Engineer: What surface does this binder cover? The target is a GRIP domain-containing protein from seed plants, and the binder is a two-helix miniprotein.

Target sequence: MNYEKLKEEHDSFREMANNIIEAKDNEISRLLDENNNLQRSLRANHLVEKDRGRNQASVQQDSSVSVVAVAEQQILILARQQAQREEELAQRQRHIEALQEEIAELERENRLHHQQEVMLKSELRNMDRVQKRDGVDMTYLKNVILKLLETGEVEALLPVIGTLLQFSPEEIRKCHETYNAVPNVPLSGAAAVVDAAASAPRSFFSRFTL

Starting binder: SPEEEVLELGREILSVLREAIEELRRVYAEARGGPEADKVLALAEILEIIQDRMMELFEEYKRRKLS

Backbone model:
């Protein structure tokens, strides 16, 4: 898998993660607003309950029924209203608890996705570092080969080249046999033959400038 | 991309090796023999071994990165 394909997969994952984070932030904001609205409704219901009690007192003025029967009727009405408010409070409390649990779940999921993003970014940086190391190794190989061409120092440079190119023992042996076939002539003398064959003296290296 | 940089460097090295081998063999063919000319041929033959191994590693690198 090449760097461009892995980068595309990481960018796609990051976009998806950002969309999920944004959606979770919006949901958290919506849930907080709902909580505040529910709290205001609880306070408003308390004020309405007081006003309803005054309305029931006016009904007593219009009645030809005995005072005791009217009072008993009022007590039953107030008890019913109190039971309704207690049920509404309990229902809203259960709703608040469910919303709080949902917020906690969404926050946990958000943290998990963030951890995945961090891991993927770390893997991308590690892959990029490995790719740059391959380029440094090739640059070093180029420089060693150019130095070999410039100086002719086979005995000094061949072991380095063999390591970089992972020469087999047979390849190393062949190079040594080839080099030692003329054991009493330094390669600097061979470079002079190359320069002498050219129309003007120049280093061998200048002909192979990259 | 880093892969393309490695491939470009590989091609540059192979081009330099090809030109160096051709030049050394031409010099050997024009020389009147002797120990210095024989060292020029030895260098050309060593560069050919290096070139062959580089070509193998270069093709292996391309296969690994394209798969």
């Amino acid at each position: 898998m090449n760097y461009e394909k892995l980068k595309e997969e990481h960018d796609s994952f990051r976009e998806m993660a950002n969309n999920i984070i944004e959606a979770k932030d919006n949901e958290i904001s919506r849930l907080l607003d709902e909580n505040n609205n529910l709290q205001r409704s609880l306070r408003a219901n308390h004020l309405v309950e007081k006003d309803r009690g005054r309305n029931q007192a006016s009904v007593q003025q219009d009645s030809s029924v005995s005072v005791v029967a009217v009072a008993e009727q009022q007590i039953l009405i107030l008890a019913r209203q109190q039971a309704q408010r207690e049920e509404e409070l309990a229902q809203r409390q259960r709703h608040i608890e469910a919303l709080q649990e949902e917020i906690a779940e969404l926050e946990r999921e958000n943290r998990l996705h963030h951890q995945q993003e961090v891991m993927l970014k770390s893997e991308l940086r590690n892959m990029d570092r490995v790719q740059k190391r391959d380029g440094v190794d090739m640059t070093y190989l180029k420089n060693v080969i150019l130095k070999l061409l410039e100086t002719g120092e086979v005995e000094a440079l061949l072991p380095v080249i063999g390591t970089l190119l992972q020469f087999s023992p047979e390849e190393i042996r062949k190079c040594h046999e080839t080099y030692n076939a003329v054991p009493n002539v330094p390669l600097s003398g061979a470079a002079a033959v190359v320069d002498a064959a050219a129309s003007a003296p120049r280093s061998f290296f200048s002909r192979f400038t990259l | 991309s880093p892969e393309e940089e490695v491939l470009e460097l590989g091609r540059e090295i192979l081009s330099v090796l090809r030109e160096a081998i051709e030049e050394l063999r031409r010099v050997y063919a024009e020389a009147r023999g002797g120990p210095e000319a024989d060292k020029v041929l030895a260098l050309a033959e060593i560069l050919e071994i290096i070139q062959d191994r580089m070509m193998e590693l270069f093709e292996e690198y391309k296969r690994r990165k394209l798969s």

Analyst: It covers a largely helical, hydrophobic face with charged edges. Binder helix 1 runs past target Met138, Ile145, Leu149 and Phe208, while helix 2 lies against Ile161, Leu165, Phe167 and Tyr179. Residues numbered above 100 here are the target's, and the rest are the binder's. All structures and binding effects are computed estimates, untested by experiment.

Engineer: What happens with E19Q and L57M?

Analyst: Binder Glu19 rests on target Phe208, and Leu57 on Leu165. Predicted binding is unchanged, so the starting design remains the running best. Gln19 only grazes Phe208, while Met57 keeps the Leu165 contact, suggesting that a similar hydrophobic side chain serves there.

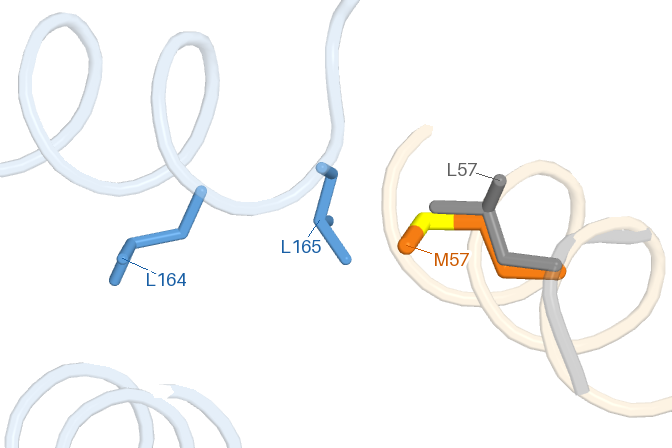
L57M beside target Leu164 and Leu165, with the old side chain gray, the new one orange and target residues blue. Here and below, any dashes link polar atoms that lie close in one sampled model; the text follows the consensus of the predictions, so the two can differ.

Engineer: And L9T?

Analyst: Leu9, in helix 1, lies against target Met138. The edit is predicted to be neutral. Thr9 still meets Met138 and also reaches Lys142, so a smaller, more polar residue seems sufficient.

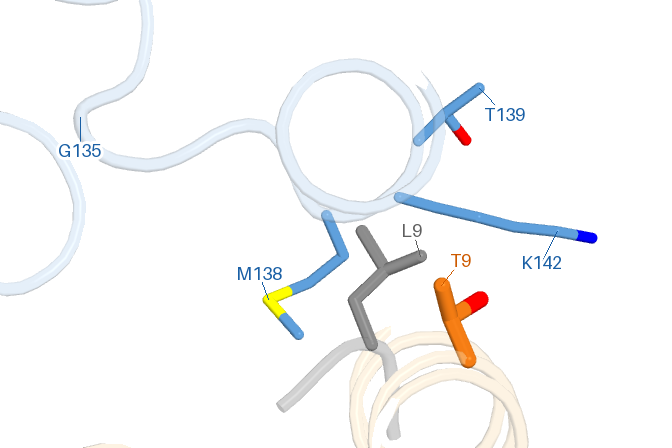
L9T with target Met138, Thr139 and Lys142.

Engineer: How about E3H with R53V?

Analyst: Binder Glu3 hydrogen-bonds to target Gln131. Arg53, in helix 2, hydrogen-bonds to the backbone of Leu165 and Gln166 and leans on Leu165 and Phe167. Predicted affinity stays about level. His3 has no lasting contact, and Val53 touches Phe167 and Glu171 without the backbone bonds. New contacts from binder Pro35 and Ala42 to the target loop at Val182 and Pro183 may offset the losses.

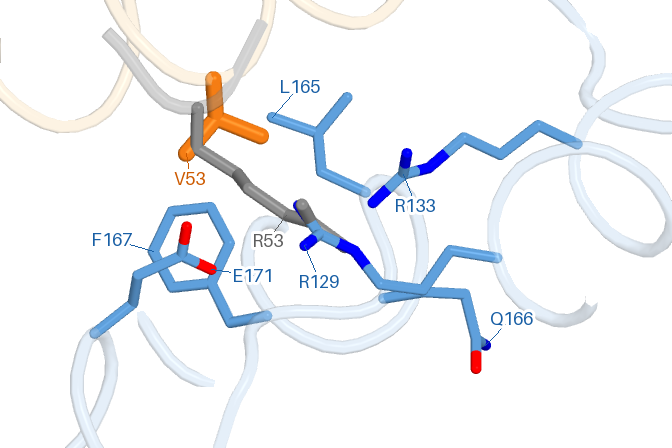
R53V with target Leu165, Gln166, Phe167 and Glu171.

Engineer: What do E12I and R53E do?

Analyst: Glu12 only brushes target Lys142 and Leu210, while Arg53 makes those backbone bonds. This mutant is expected to be a much weaker binder. Ile12 finds no steady partner. Glu53 forms salt bridges with target Arg129 and Arg133, but loses the backbone bonds and sits near the negative Glu171, and binder Leu57 leaves Leu165. Lost bonds and repulsion are plausible causes, though neither edit is isolated.

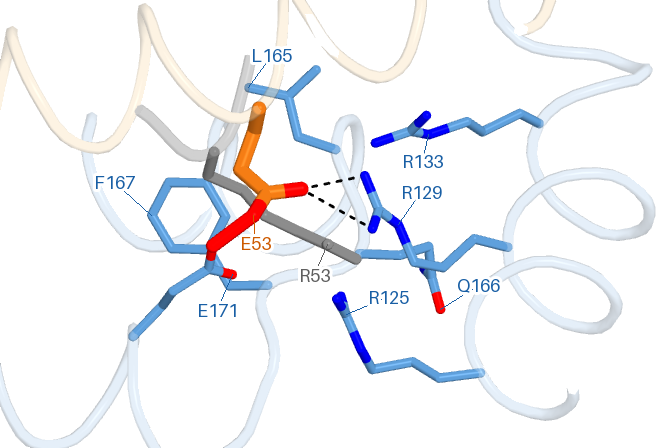
R53E with target Arg129, Arg133, Leu165 and Glu171.

Engineer: What about E36A, L43F and I50F together?

Analyst: All are in helix 2. Glu36 contacts target Val193, Leu43 just reaches Val154, and Ile50 sits on Ile161. Predicted binding is improved, and this mutant becomes the running best. Ala36 stays on Val193, Phe43 settles against Leu148 and Val154, and Phe50 reaches Leu148, Leu158, Ile161, Leu165 and Phe167. The rings probably fill hydrophobic space that the smaller side chains leave open, although the credit belongs to the set.

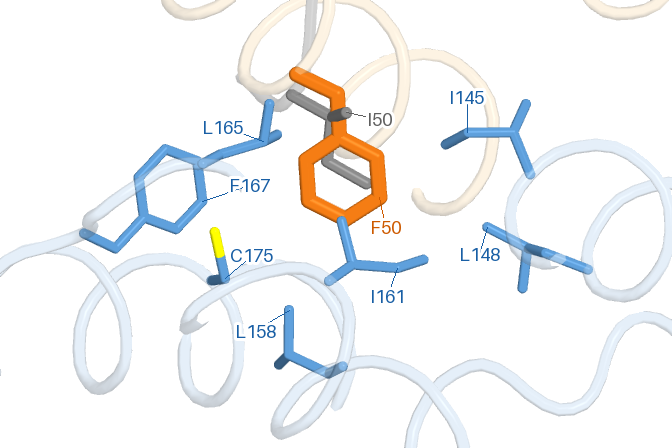
I50F among target Leu148, Leu158, Ile161, Leu165 and Phe167.

Engineer: On that design, what comes of I13L and A36V?

Analyst: Binder Ile13 touches target Leu141 and Lys142, and Ala36 touches Val193. The pair is predicted to be neutral and is not kept. Leu13 adds Ile145, and Val36 adds Val185, Gly189 and Ala190. Meanwhile, a salt bridge that the running best makes from Glu12 to target Lys142 disappears, so gains and losses may cancel.

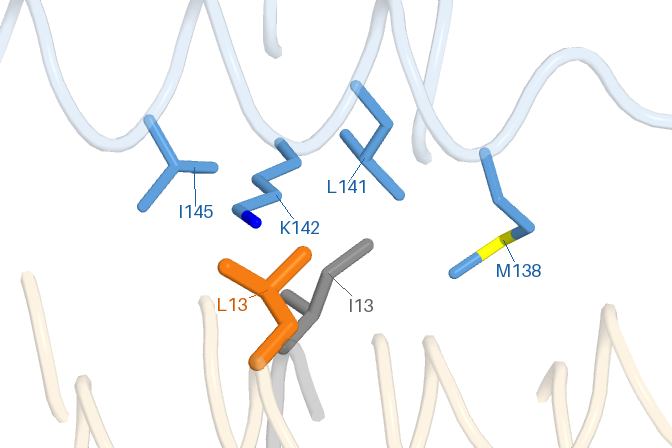
I13L with target Leu141, Lys142 and Ile145.

Engineer: And L24R alone?

Analyst: In the running best, Leu24 of helix 1 has no stable contact with the target. Predicted affinity rises, and the edit is carried forward. Arg24 merely skims target Leu149. Elsewhere, binder Phe43 gains Gly152, while Ile46 loses Thr178 and Phe50 loses Leu148. These contacts do not explain the gain.

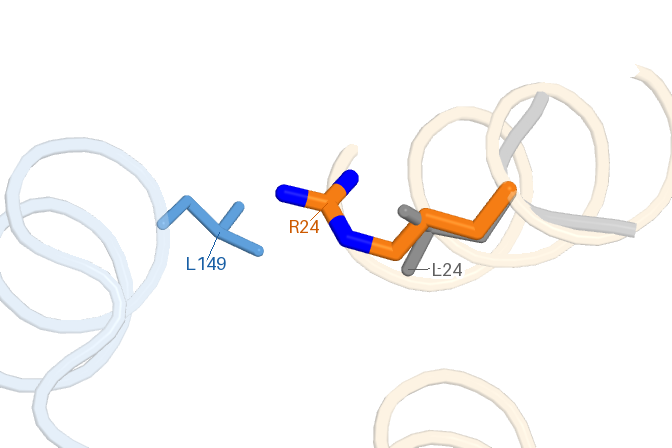
L24R near target Leu149.

Engineer: How do K39P, I46W and R53I fare?

Analyst: Lys39 hydrogen-bonds to the target backbone at Tyr179 and Val182, Ile46 lies on Tyr179, and Arg53 holds the backbone at Leu165 and Gln166. The combination is predicted to be strongly deleterious. The binder cannot be placed reliably, so its new contacts are unknown. Proline may distort helix 2, tryptophan may crowd the interface, and both side chains that bond to the target backbone are gone.

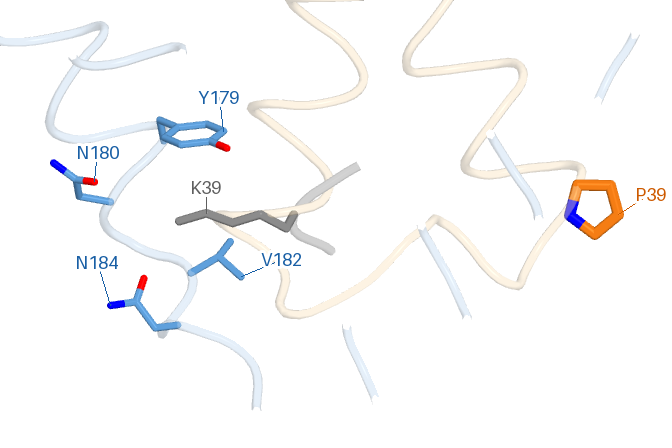
K39P laid onto the earlier design's pose, with target Tyr179, Val182 and Asn184.

Engineer: What about I13W, F43V and Y61R?

Analyst: Ile13 meets target Leu141 and Lys142, Phe43 covers Leu148, Gly152 and Val154, and Tyr61 grazes Asp134. Predicted affinity falls sharply. No dependable bound arrangement emerges. Tryptophan could be too large for its site and valine too small to replace the ring, but the effects cannot be separated.

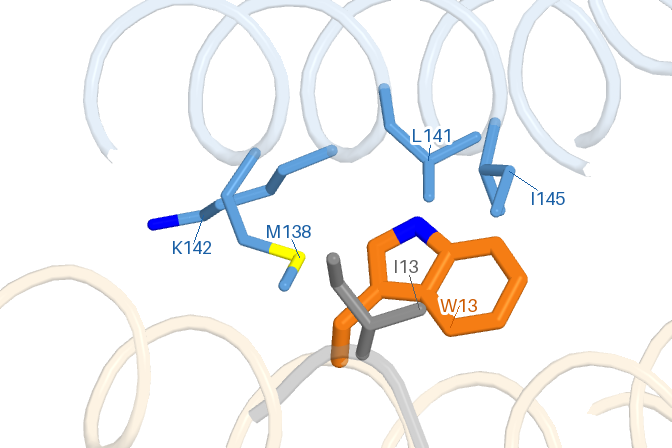
I13W overlaid on the earlier design's pose, with target Met138, Leu141, Lys142 and Ile145.

Engineer: What does E19S do?

Analyst: Binder Glu19 now rests on target Phe204 and forms a salt bridge with Arg207. Predicted binding is unchanged. Ser19 gives up both contacts, while binder Ile46 picks up Cys175 and Thr178. The salt bridge appears dispensable, as is common where water competes for the charges.

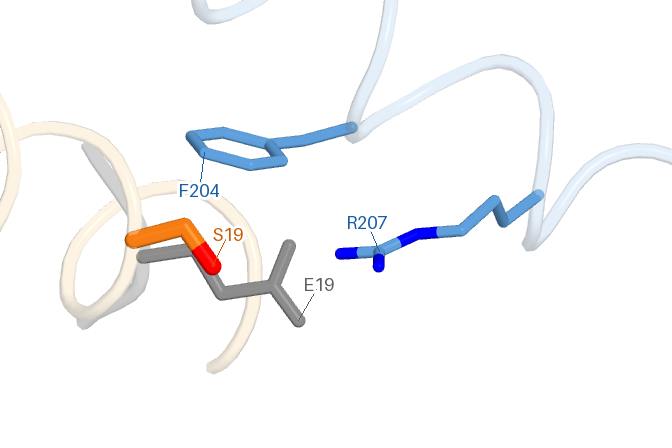
E19S with target Phe204 and Arg207.

Engineer: And G10L with I46V?

Analyst: Gly10 scarcely reaches target Met138, and Ile46 lies against Tyr179. This mutant is expected to bind about as well as the running best, and neither edit is kept. Leu10 rests on Met138, and Val46 touches Thr178 and Tyr179. The shorter valine seems tolerated, and the added packing brings no net predicted gain.

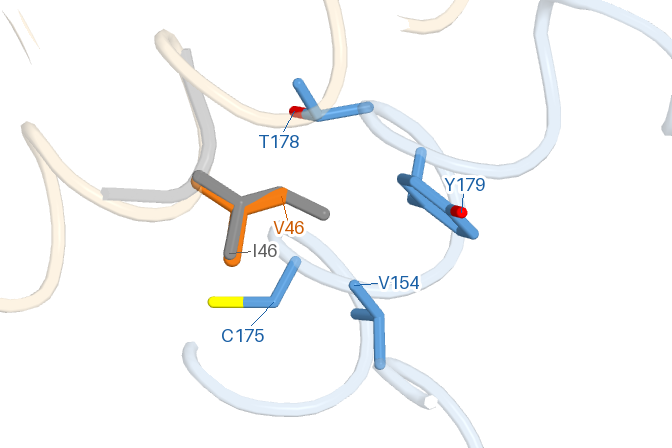
I46V with target Cys175, Thr178 and Tyr179.

Engineer: What if I46V comes with I49R?

Analyst: Ile46 again starts on target Tyr179, and Ile49, a turn along the helix, touches Phe167 and Cys175. The pair is predicted to improve binding, and both edits enter the running best. Val46 contacts Cys175 and Thr178, Arg49 keeps Cys175, and binder Phe43 gains Tyr179. Since I46V is neutral alongside G10L, Arg49 or the pairing may be what matters. The arginine forms no salt bridge, so repacking around Tyr179 is a tentative explanation.

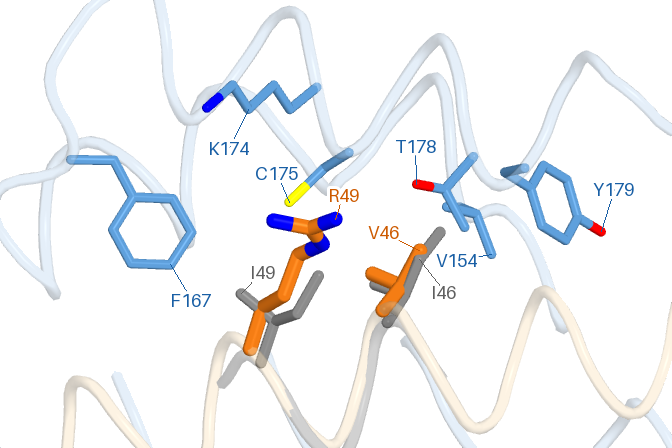
I46V and I49R with target Phe167, Cys175, Thr178 and Tyr179.

Engineer: What about R53I by itself?

Analyst: Arg53 still bonds to the target backbone at Leu165 and Gln166 and lies along Leu165 and Phe167. Predicted binding is greatly reduced. Ile53 touches Phe167 and Glu171 but cannot make those bonds, and binder Arg49 ends up near the positive target Lys174. Valine at 53, paired with E3H, is tolerated in the starting design, so reliance on Arg53 probably depends on the surrounding sequence.

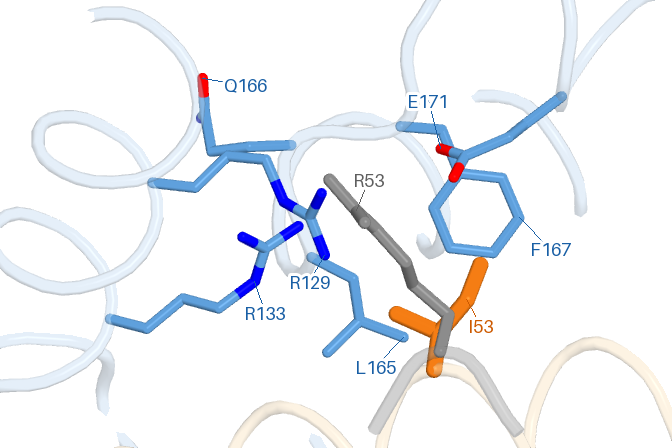
R53I with target Leu165, Gln166, Phe167 and Glu171.

Engineer: How do E19L, V27A and L47R come out?

Analyst: Glu19 contacts target Phe204 and Arg207, Val27 brushes Ala197, and Leu47 sits on Leu149. These edits are predicted to impair binding severely. The binder shifts to a different pose, with Leu19 and Ala27 lacking steady partners and Arg47 against Leu149 and Glu150. Since E19S is tolerated, a charge placed on hydrophobic Leu149 is a likelier cause than the lost salt bridge, though no mutant isolates it.

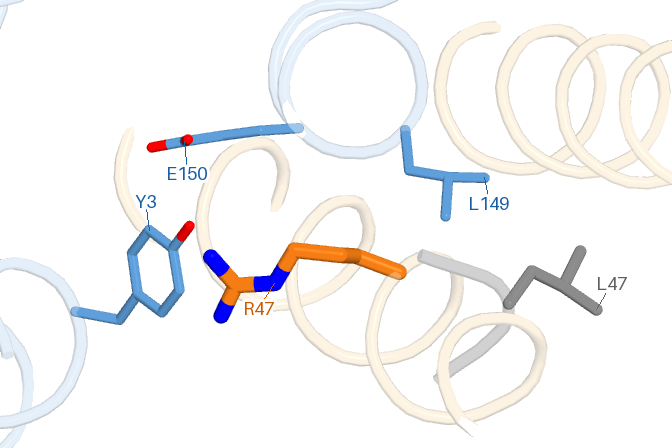
L47R with target Leu149 and Glu150, the old binder laid onto the new pose.

Engineer: And E23L?

Analyst: Glu23, in helix 1, has no persistent target contact in the running best. Predicted affinity holds steady, so the edit is not carried forward. Leu23 reaches Phe205 and Leu210 near the target's C-terminus, which suggests that extra hydrophobic contact there is worth little.

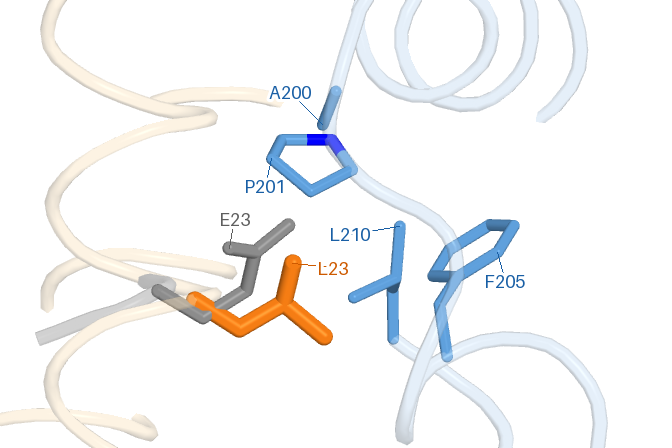
E23L with target Pro201, Phe205 and Leu210.

Engineer: What happens with E3Q, A36R and F50Y?

Analyst: Glu3 hydrogen-bonds to target Gln131, Ala36 grazes Val185, and Phe50 nests among Leu158, Ile161, Leu165 and Phe167. The mutant is expected to be a far weaker binder. Its position on the target is too uncertain to assign contacts. Burying tyrosine's hydroxyl in a nonpolar pocket could be costly, but the other edits may contribute.

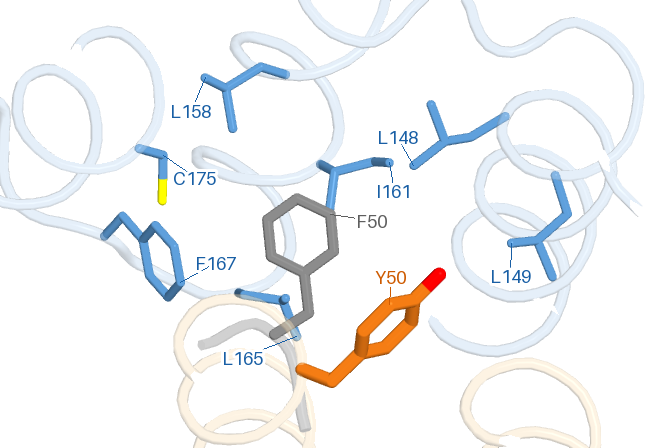
F50Y laid onto the earlier design's pose, with target Leu158, Ile161, Leu165 and Phe167.

Engineer: Which design is best overall?

Analyst: The one carrying L24R, E36A, L43F, I46V, I49R and I50F. Its predicted binding is greatly improved over the start, and its interface is modeled with confidence.

Final binder: SPEEEVLELGREILSVLREAIEERRRVYAEARGGPAADKVLAFAEVLERFQDRMMELFEEYKRRKLS

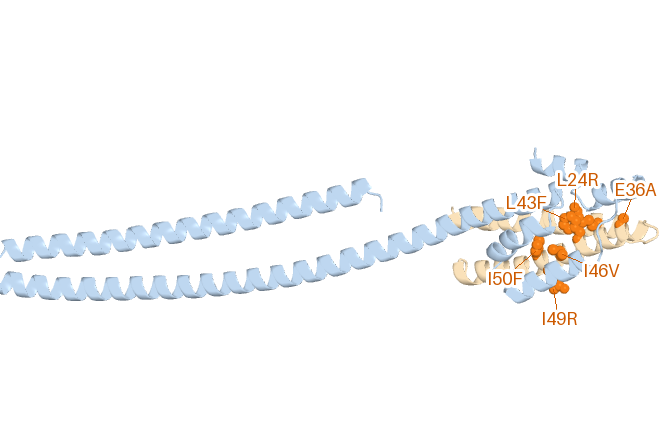
The final complex, with the target pale blue, the binder pale orange and side chains that differ from the start as orange spheres.

Engineer: So what does this target want from a binder?

Analyst: The predictions favor a hydrophobic center on helix 2, with Phe50 in the target pocket of Leu158, Ile161, Leu165 and Phe167, Phe43 against Leu148, Val154 and Tyr179, and Leu47 on Leu149. On either side, the long hydrogen-bond donors Lys39 and Arg53 hold the target backbone. Helix 1 adds aliphatic packing through Ile13, Val16, Leu17 and Ala20. Val46 paired with Arg49 is also favored, as is Arg24, for less clear reasons. Binder positions 9, 19 and 23 each tolerate a change of character.

The clearest thing to avoid is replacing Arg53 with isoleucine in this design. The predictions also disfavor mutants carrying glutamate at 53, proline at 39, tryptophan at 13 or 46, valine at 43, arginine at 47 or tyrosine at 50, though each of those warnings rests on edits made in combination.